The target is the thiol reductase thioredoxin from Flavobacteriales.

Target sequence: MIELKEDNLGEVLSKTDKVLVQYGAGWCGNCRIMKPKFKKFAAENPNASFYYVDAEKLPKSRQYADVSNLPTFAAFEKGKIIGQVQTNKLQVLKDFVDEVASN

Starting antibody Fv, with its heavy chain (HC) and light chain (LC) each numbered sequentially: VH: QVQLPESGPRLVKPSETLSLTCSVSGEDDSMNNDYWTWIRQHPGKGLEWIGNINPKEGTNYSPSLKTRLTISIDTSKNQFYLRLNSATAADTAVYYCARSNFMVLRHHPLLTSMDVWGQGTTVTVSS VL: DIVMTQSPLSLPVTPGEPASISCRSSQSYLSRRSRHLLDWYLQKPGQSPQLLIYLLKRRKSGVPDRFSGSGSGTYFTLKISRVEAEDVGVYYCMQSVGRSITFGQGTKVEIK

Predicted complex (target, then binder):
């Protein structure tokens, strides 16, 4: 899992087939709880690229999904969003990741 | 953990409005992340979906009840509501509320499951 | 509107034997990209319904592995590999299409 440092998610999406993103912020308690779980799923799914995006520091990268609440998890395929979920539930996140990465 | 007690009048007169409240407790997350669902079960019969609500995505109603049905939500009170106008004896049932998980995948919303249910409340519509 | 038809409606069982419940939808789900949004619920006597299986074949946490779901198109099956006495109750399939939800009529499982 890569923490995006520059506001350039668009470049990542143009170069990478499957991308999953956790949108979060430093003040977000649930984002901090879910981040290590997302990192674990990244290790379990090496055929997709997993990113963490600070939605307050990286406003251009935020625009690729509907980030109306944190955490938001978004999935992209061939540069286009294919799904998102806003959840604090580990099983919902796992189901989302499995649906995206397992084919 | 998460609990969904239903409350409201247990006896409703014909032609009046059936009104129920589902109070959500133990949810650490915003109600915005899920669909909140009403289901009923007539005496000796199976389950019937009534409708659901998500604060951002809006409502979905059973076609058979749509003309009489309003579902609303107050996220500040952690409550959502059922109103069914012009009640008849055919509306006598056990009413359940439930939480439905929600995600969007491949350009369409997915309602994944009703993973938490209330205990149910019996409403009788009778003179 | 989609109609979900369960068979059998009544299923007497002996503990230790396998059991199978079918569910048929009146319409096939239309998109190759769509998943089968099919759930199975159990309502034990005097209780609220509880989720067993969702997204066709995924077991809810805590559901024993003797429960399995399968199917495609318009035909779906819940199997219990070895029925236990605690498995009695009414089983419902449920399909979600375009945010509309439809239950089957239920299958009552009871000990012979």
């Amino acid at each position: 899992m890569i923490e995006l440092k520059e506001d350039n998610l668009g470049e990542v999406l143009s170069k990478t087939d499957k991308v999953l993103v956790q949108y979060g912020a430093g003040w977000c308690g649930n984002c901090r709880i879910m981040k290590p779980k997302f990192k674990k799923f990244a290790a379990e799914n090496p055929n997709a690229s997993f990113y963490y995006v600070d939605a307050e520091k990286l406003p251009k990268s935020r625009q690729y999904a509907d980030v109306s609440n944190l955490p938001t998890f978004a999935a992209f395929e061939k540069g286009k969003i294919i799904g998102q979920v806003q959840t604090n539930k580990l099983q919902v996140l796992k189901d989302f990741v499995d649906e995206v990465a397992s084919n | 953990q998460v609990q969904l007690p239903e409350s409201g009048p247990r006896l409703v007169k014909p032609s009046e409005t059936l009104s129920l409240t589902c109070s959500v407790s133990g949810e650490d997350d915003s109600m915005n992340n899920d669909y909140w669902t009403w289901i009923r079960q007539h005496p000796g019969k199976g389950l019937e979906w009534i409708g659901n609500i998500n604060p951002k995505e809006g409502t979905n109603y059973s076609p058979s009840l749509k003309t009489r049905l309003t579902i609303s939500i107050d996220t500040s009170k952690n409550q959502f509501y059922l109103r069914l106008n012009s009640a008849t004896a055919a509306d006598t049932a056990v009413y359940y509320c439930a939480r439905s998980n929600f995600m969007v995948l491949r350009h369409h919303p997915l309602l994944t499951s009703m993973d938490v249910w209330g205990q149910g409340t019996t409403v009788t519509v009778s003179s | 509107d989609i109609v979900m038809t369960q068979s059998p409606l009544s299923l007497p069982v002996t503990p230790g034997e396998p059991a199978s419940i079918s569910c048929r939808s009146s319409q096939s789900y239309l998109s190759r990209r769509s998943r089968h949004l099919l759930d199975w619920y159990l309502q034990k006597p005097g209780q609220s319904p509880q989720l067993l299986i969702y997204l066709l074949k995924r077991r809810k946490s805590g559901v024993p592995d003797r429960f399995s779901g399968s199917g495609s198109g318009t035909y779906f099956t819940l199997k219990i590999s070895r029925v236990e006495a605690e498995d009695v109750g009414v089983y419902y399939c449920m399909q979600s299409v375009g945010r509309s939800i439809t239950f089957g009529q239920g299958t009552k499982v009871e000990i012979k």

All structures here are computed, and every statement about binding is a prediction drawn from a modelled interface rather than a measurement.

HC M103Q is predicted to be very harmful. In the parent sequence, this CDR-H3 methionine rests against target V85 and F96, a hydrophobic patch between a strand and a helix. With glutamine, the complex can no longer be modelled reliably. The two side chains are similar in length, so the likely problem is placing a polar amide against a greasy surface.

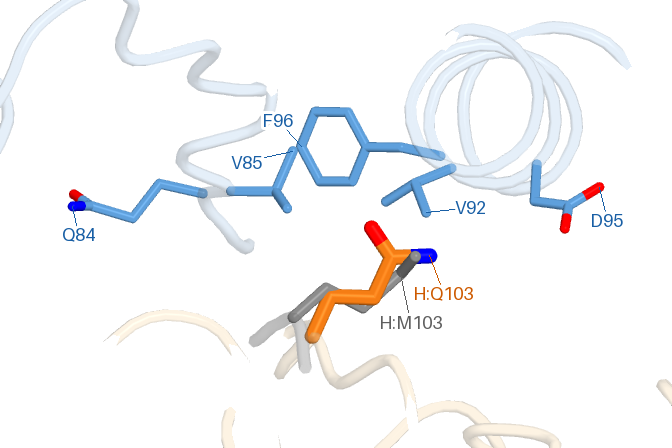
HC M103Q is shown near target V85, V92 and F96, with the old side chain in gray, the new one in orange and target residues in blue. Each close-up shows one of several predicted models, with close polar atoms joined by dashes; the description keeps to bonds found in a majority of the models.

With HC E27D, HC L105A and LC R58Y together, the modelled interaction gets much weaker, and the binder's placement becomes uncertain. HC E27 only grazes target K89 in the parent, whereas HC L105 lies against target E99 and LC R58 forms salt bridges with target D95 and E99. Losing the leucine's bulk or the arginine's charge could explain the result, but the effects cannot be separated.

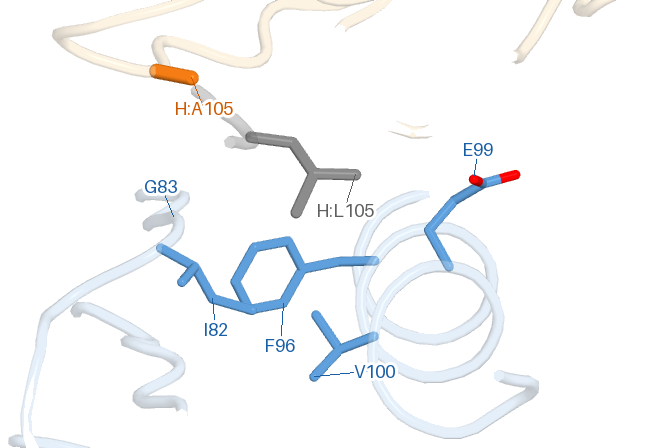
HC L105A is shown near target F96, E99 and V100, with the variant laid onto the parent's pose.

HC N33S, in CDR-H1, is predicted to be harmless, with no real gain either. The asparagine leans on target Q86, which the shorter serine hardly reaches. Meanwhile, HC D29 gains a hydrogen bond to the backbone of target N88, perhaps offsetting the loss. The parent sequence stays unchanged.

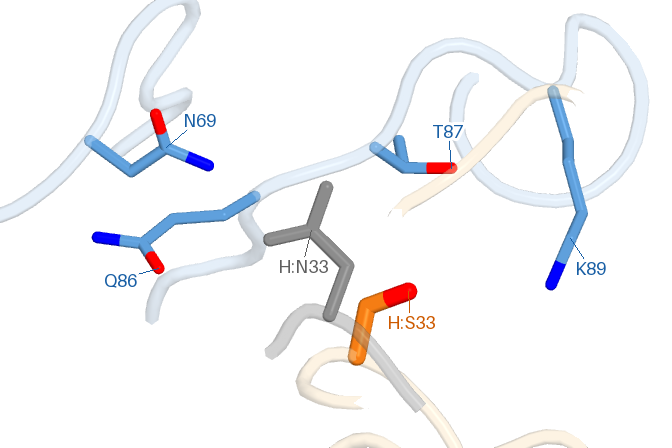
HC N33S is shown beside target N69, Q86 and T87.

The pair HC F102I and LC Y54F is expected to hurt badly, and it yields no dependable model of the complex. HC F102 has only a glancing contact with target V85. LC Y54, a framework residue, lies against target D95 and hydrogen-bonds to it. Phenylalanine keeps the ring but lacks the hydroxyl for that bond, a plausible cause, although the CDR-H3 mutation may also contribute.

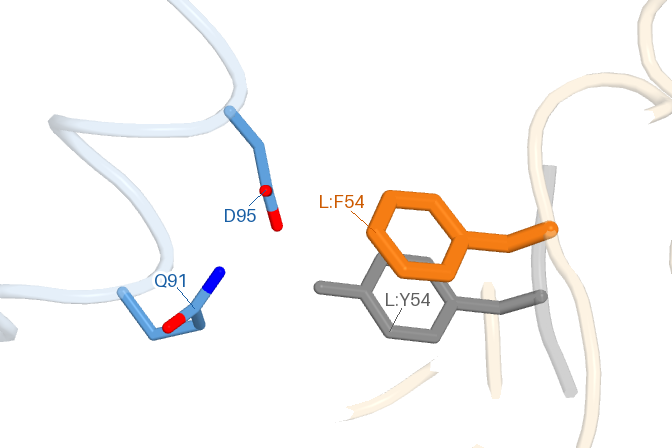
LC Y54F is shown beside target Q91 and D95.

LC Y54D alone makes the modelled interaction much weaker. The aspartate makes no lasting contact with the target, probably because it is short and carries the same charge as target D95. The interface rearranges: HC E27 reaches target K89, and HC L105 and L110 meet target V100 and E99. However, the backbone bond from HC V104 to target Q84 disappears, as do the links from HC K56 to target S68 and from LC R58 to target E99.

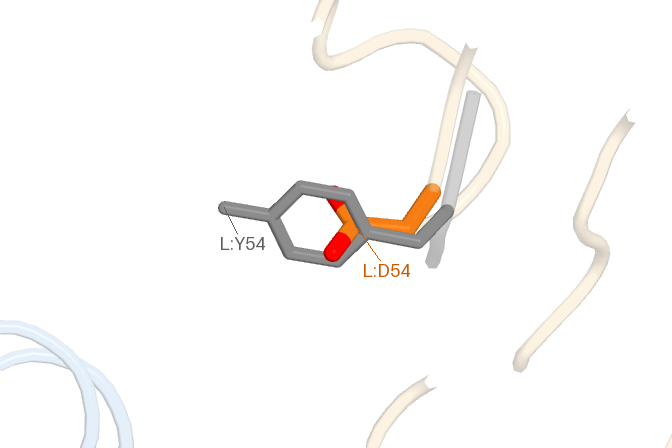
LC Y54D is shown with the old binder laid onto the new pose and no target residue close enough to draw.

Combining HC E27S with HC K56T leaves the modelled interaction about the same, so neither is kept. HC E27 gives up its faint contact with target K89, and HC K56, in CDR-H2, gives up its hydrogen bond to target S68. Elsewhere, LC Y54 settles against target Q91. The two lost loop contacts appear dispensable in this parent.

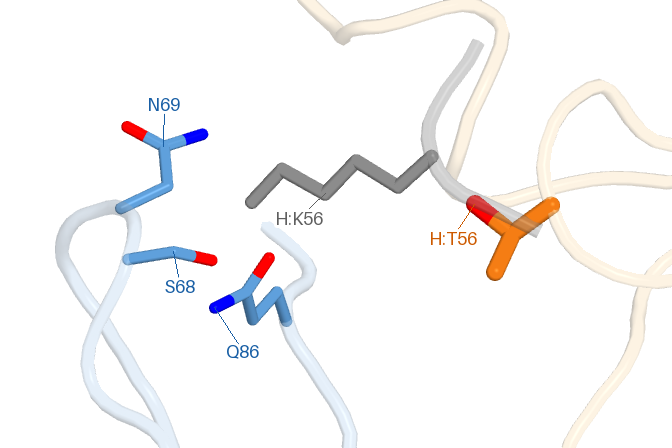
HC K56T is shown near target S68, N69 and Q86.

LC R35S with LC R58Y is predicted to be highly harmful, leaving the binding position unresolved. Both arginines face the acidic side of a target helix, with LC R35 paired to target E99 and LC R58 to target D95 and E99. Serine and tyrosine are neutral, so the variant probably suffers from losing this charge complementarity.

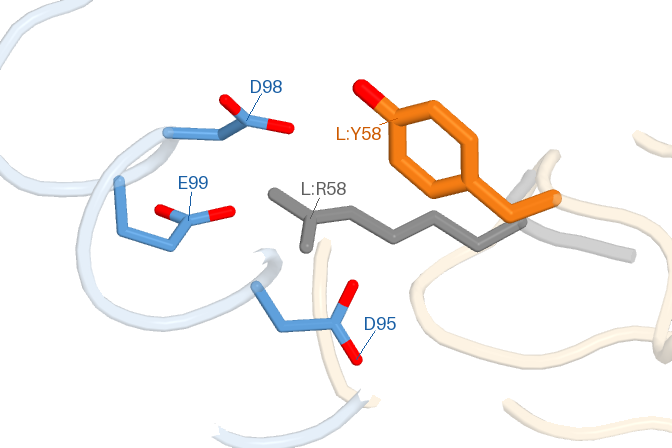
LC R58Y is shown near target D95, D98 and E99, with the variant laid onto the parent's pose.

Making LC Y54W and LC L55I together is expected to hurt severely, and no trustworthy complex emerges. The parent's tyrosine bonds to target D95, while the neighbouring CDR-L2 leucine just brushes target E99. Tryptophan is bulkier and holds its hydrogen-bond donor in a different place, so it may fit poorly. The branched isoleucine could also disturb the loop.

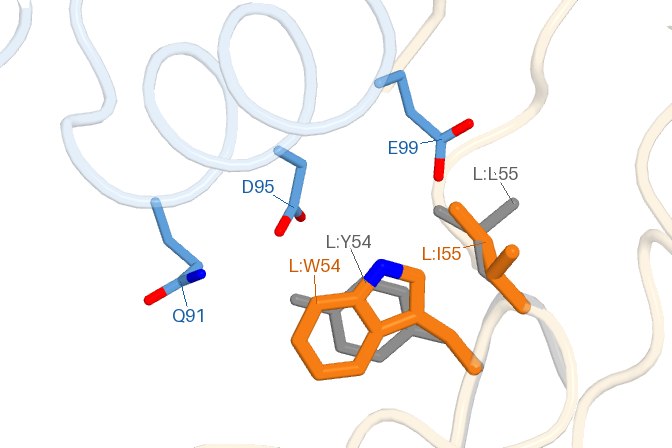
LC Y54W and LC L55I are shown near target Q91, D95 and E99, with the variant laid onto the parent's pose.

When LC R35N accompanies LC Y54W, the modelled interaction again gets far weaker, with no clear docking position. Asparagine cannot reproduce the arginine's salt bridge to target E99, and tryptophan replaces the tyrosine that bonds to target D95. Both tryptophan variants carry a second mutation, so the large ring is a suspect rather than an established cause.

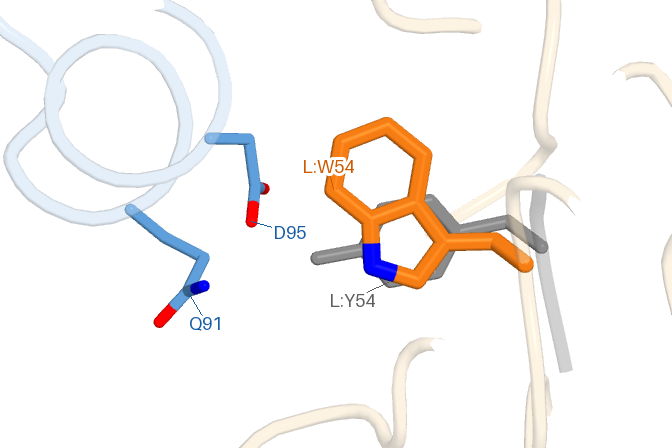
LC Y54W is shown beside target Q91 and D95.

HC M103F is predicted to be helpful, and this variant becomes the parent sequence. Phenylalanine keeps the methionine's contacts with target V85 and F96 and extends to target D95 and E99. HC N101 also gains a hydrogen bond to target K89. Set beside the glutamine result, this suggests that the site prefers a nonpolar side chain and that a broad ring fills it better than a flexible chain.

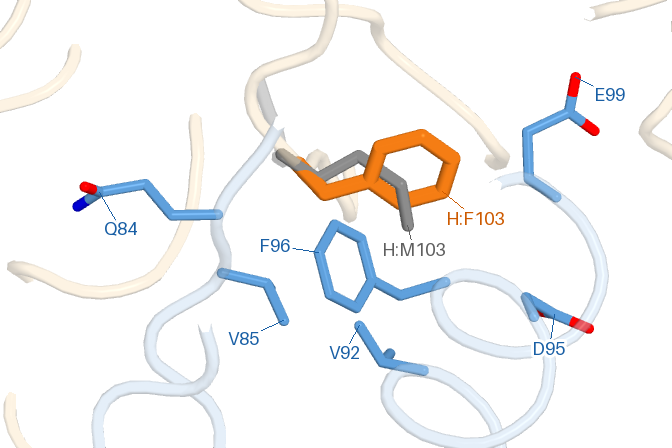
HC M103F is shown among target V85, D95, F96 and E99.

With HC R106Q, LC R33Y and LC H36N, the modelled interaction gets stronger, and all three are carried forward. HC position 106 keeps its bond to target I82, which runs between backbones and so needs no particular side chain. In CDR-L1, LC Y33 removes a positive charge close to target K18 and lightly touches target E77, I82 and E99. LC N36 hydrogen-bonds to target E99, where the histidine had no stable contact. HC D29 also gains contacts with target N88 and K89. Reduced repulsion and the new bonds may both matter, but no single mutation can take the credit.

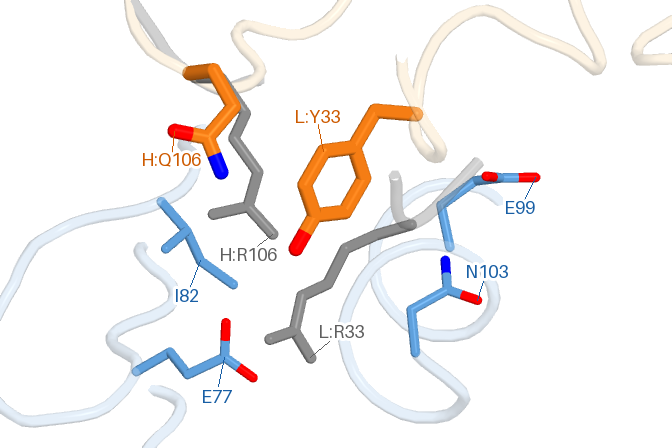
LC R33Y and HC R106Q are shown near target E77, I82 and E99, with the old binder laid onto the new pose.

The combination of HC S100A, HC N101D and LC R58K is expected to hurt. HC position 100 stays out of contact. HC D101 turns a hydrogen bond with target K89 into a salt bridge and remains against target V92. LC K58 keeps salt bridges to target D95 and D98 but lacks the arginine's link to target E99. Elsewhere, HC D29 loses its hold on target N88 and K89, which may outweigh the new charge pair.

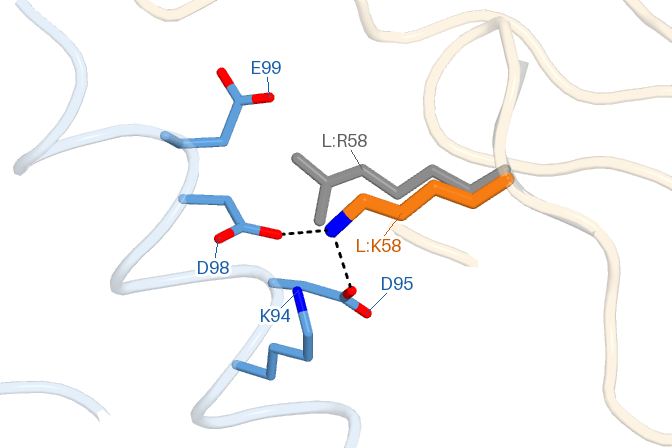
LC R58K is shown beside target K94, D95, D98 and E99.

HC N54I is predicted to be very harmful, although neither side chain at this CDR-H2 position makes steady contact with the target. The changes appear nearby: HC N33 loses a hydrogen bond to target N69, and HC K56 loses its bonds to target D66 and S68. The asparagine may help shape these binder loops. Since an earlier variant tolerates replacing HC K56, the lost contacts may not be the whole explanation.

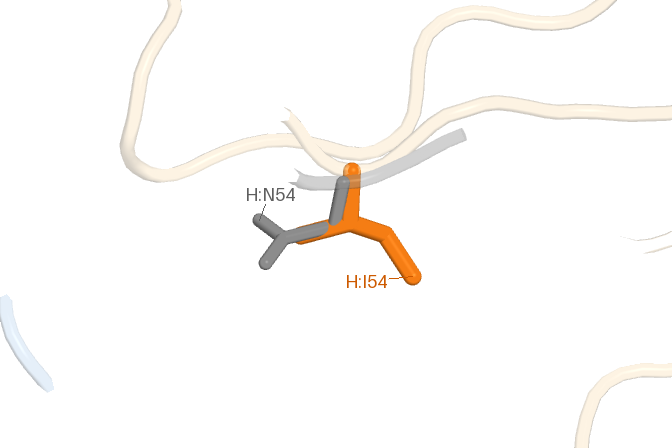
HC N54I is shown with no target residue close enough to draw.

Pairing HC D34S with LC R58K is expected to help, and both enter the parent sequence. The serine gives up a salt bridge to target K89, but HC E27 and D29 now pair with that lysine, and HC D28 hydrogen-bonds to target N88. In exchange, HC D29 and N101 lose some earlier contacts with this target loop. LC K58 bridges target D95 and D98, despite sitting near the positive target K94. Because LC R58K also occurs in a variant predicted to be weaker, the reorganised CDR-H1 is the likelier source of the gain, though neither mutation is tested alone.

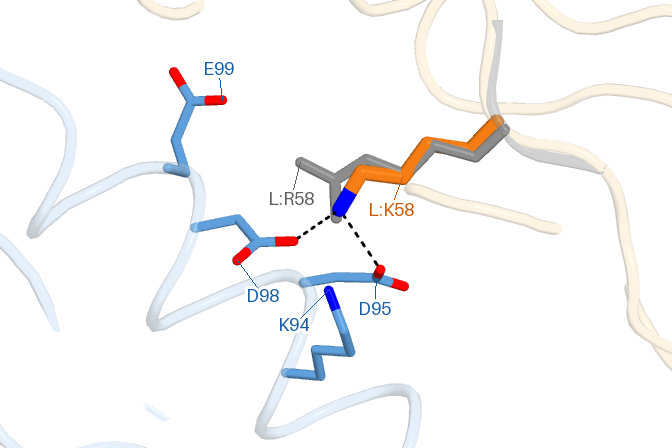
LC R58K is shown near target K94, D95 and D98.

Under HC N33S, HC Q106G and HC H107I, the modelled interaction gets weaker. HC S33 bonds to the backbone of target Q86 but loses the asparagine's bond to target N69. HC G106 retains the backbone bond to target I82, while HC I107 loses the histidine's slight contact with target I81. Other contacts shift both ways, including a new salt bridge from LC R32 to target E77 and a lost bond from HC D28 to target N88. HC N33S alone is predicted to be harmless in an earlier parent, so added flexibility from glycine is one possible cause, but the contacts do not settle it.

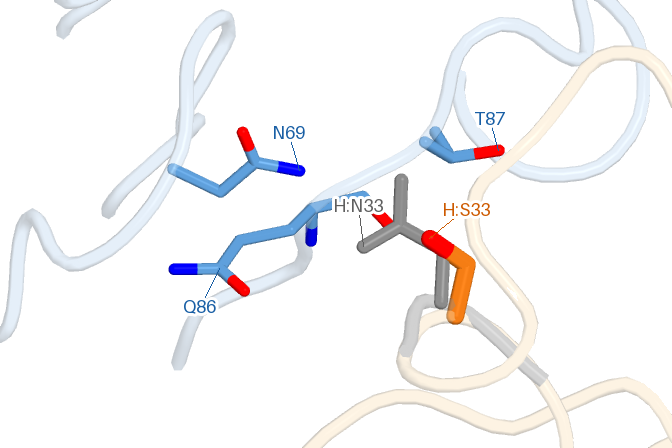
HC N33S is shown near target N69, Q86 and T87.

LC N36Y plus LC K58R is predicted to be harmless but no improvement, so the parent sequence stands. The tyrosine loses the hydrogen bond to target E99. The restored arginine lies against target D95 and keeps that salt bridge, dropping both the link to target D98 and the close approach to target K94. These effects may cancel, and either basic residue seems workable at LC position 58.

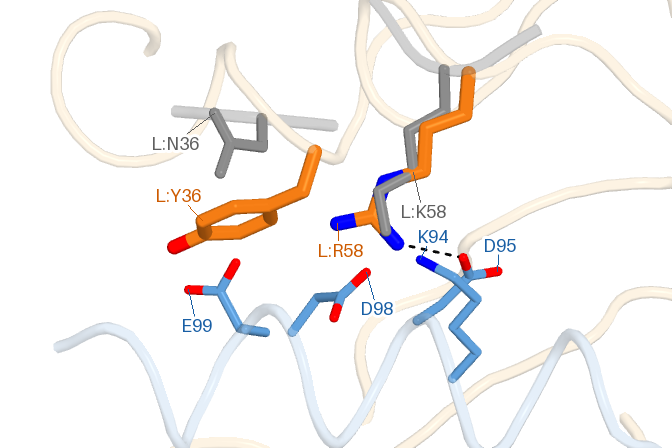
LC K58R and LC N36Y are shown near target K94, D95, D98 and E99.

HC F103D, LC L55S and LC K58A together are expected to hurt greatly, and the model cannot place the binder with any certainty. Aspartate replaces the ring that covers target V85 and F96, bringing a negative charge to a hydrophobic site bordered by acids. Serine removes the leucine resting on target D95, and alanine removes the salt bridges to target D95 and D98. Any of these could contribute.

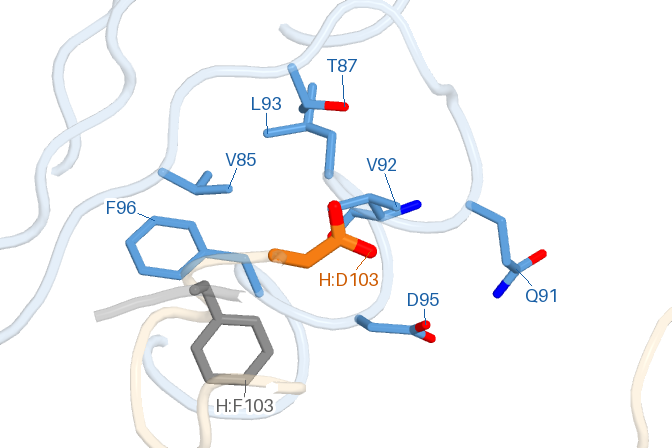
HC F103D is shown near target V85, D95 and F96, with the variant laid onto the parent's pose.

The best design overall carries HC D34S, M103F and R106Q with LC R33Y, H36N and R58K. Its interface is modelled with confidence, and its predicted interaction is much stronger than that of the starting design.

Final sequence: VH: QVQLPESGPRLVKPSETLSLTCSVSGEDDSMNNSYWTWIRQHPGKGLEWIGNINPKEGTNYSPSLKTRLTISIDTSKNQFYLRLNSATAADTAVYYCARSNFFVLQHHPLLTSMDVWGQGTTVTVSS VL: DIVMTQSPLSLPVTPGEPASISCRSSQSYLSRYSRNLLDWYLQKPGQSPQLLIYLLKKRKSGVPDRFSGSGSGTYFTLKISRVEAEDVGVYYCMQSVGRSITFGQGTKVEIK

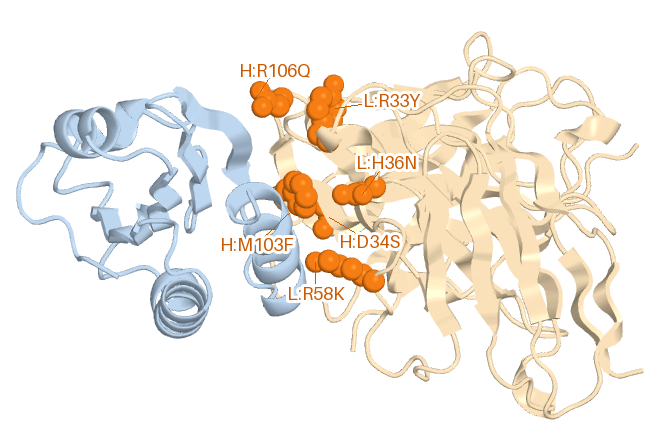
The final complex is shown with the target in pale blue, the binder in pale orange and the side chains that differ from the start as orange spheres.

Against this target, the predictions favor a large hydrophobic side chain at HC position 103, covering target V85 and F96, with phenylalanine the best of those tried. Beside it, the backbone of HC positions 104 and 106 pairs with the target strand at Q84 and I82. Along the acidic target helix, the models prefer tyrosine at LC position 54, bonded to target D95, and lysine or arginine at LC position 58. At the target's N88 and K89, they favor acidic CDR-H1 residues at HC positions 27 to 29, although adding another acid is no guarantee of a predicted gain.

The predictions argue against polar or acidic side chains at HC position 103, against replacing LC Y54, and against an isoleucine at HC position 54, even though that position makes no steady target contact. They also caution against neutralising LC position 35 or 58, though that evidence comes only from combined mutations.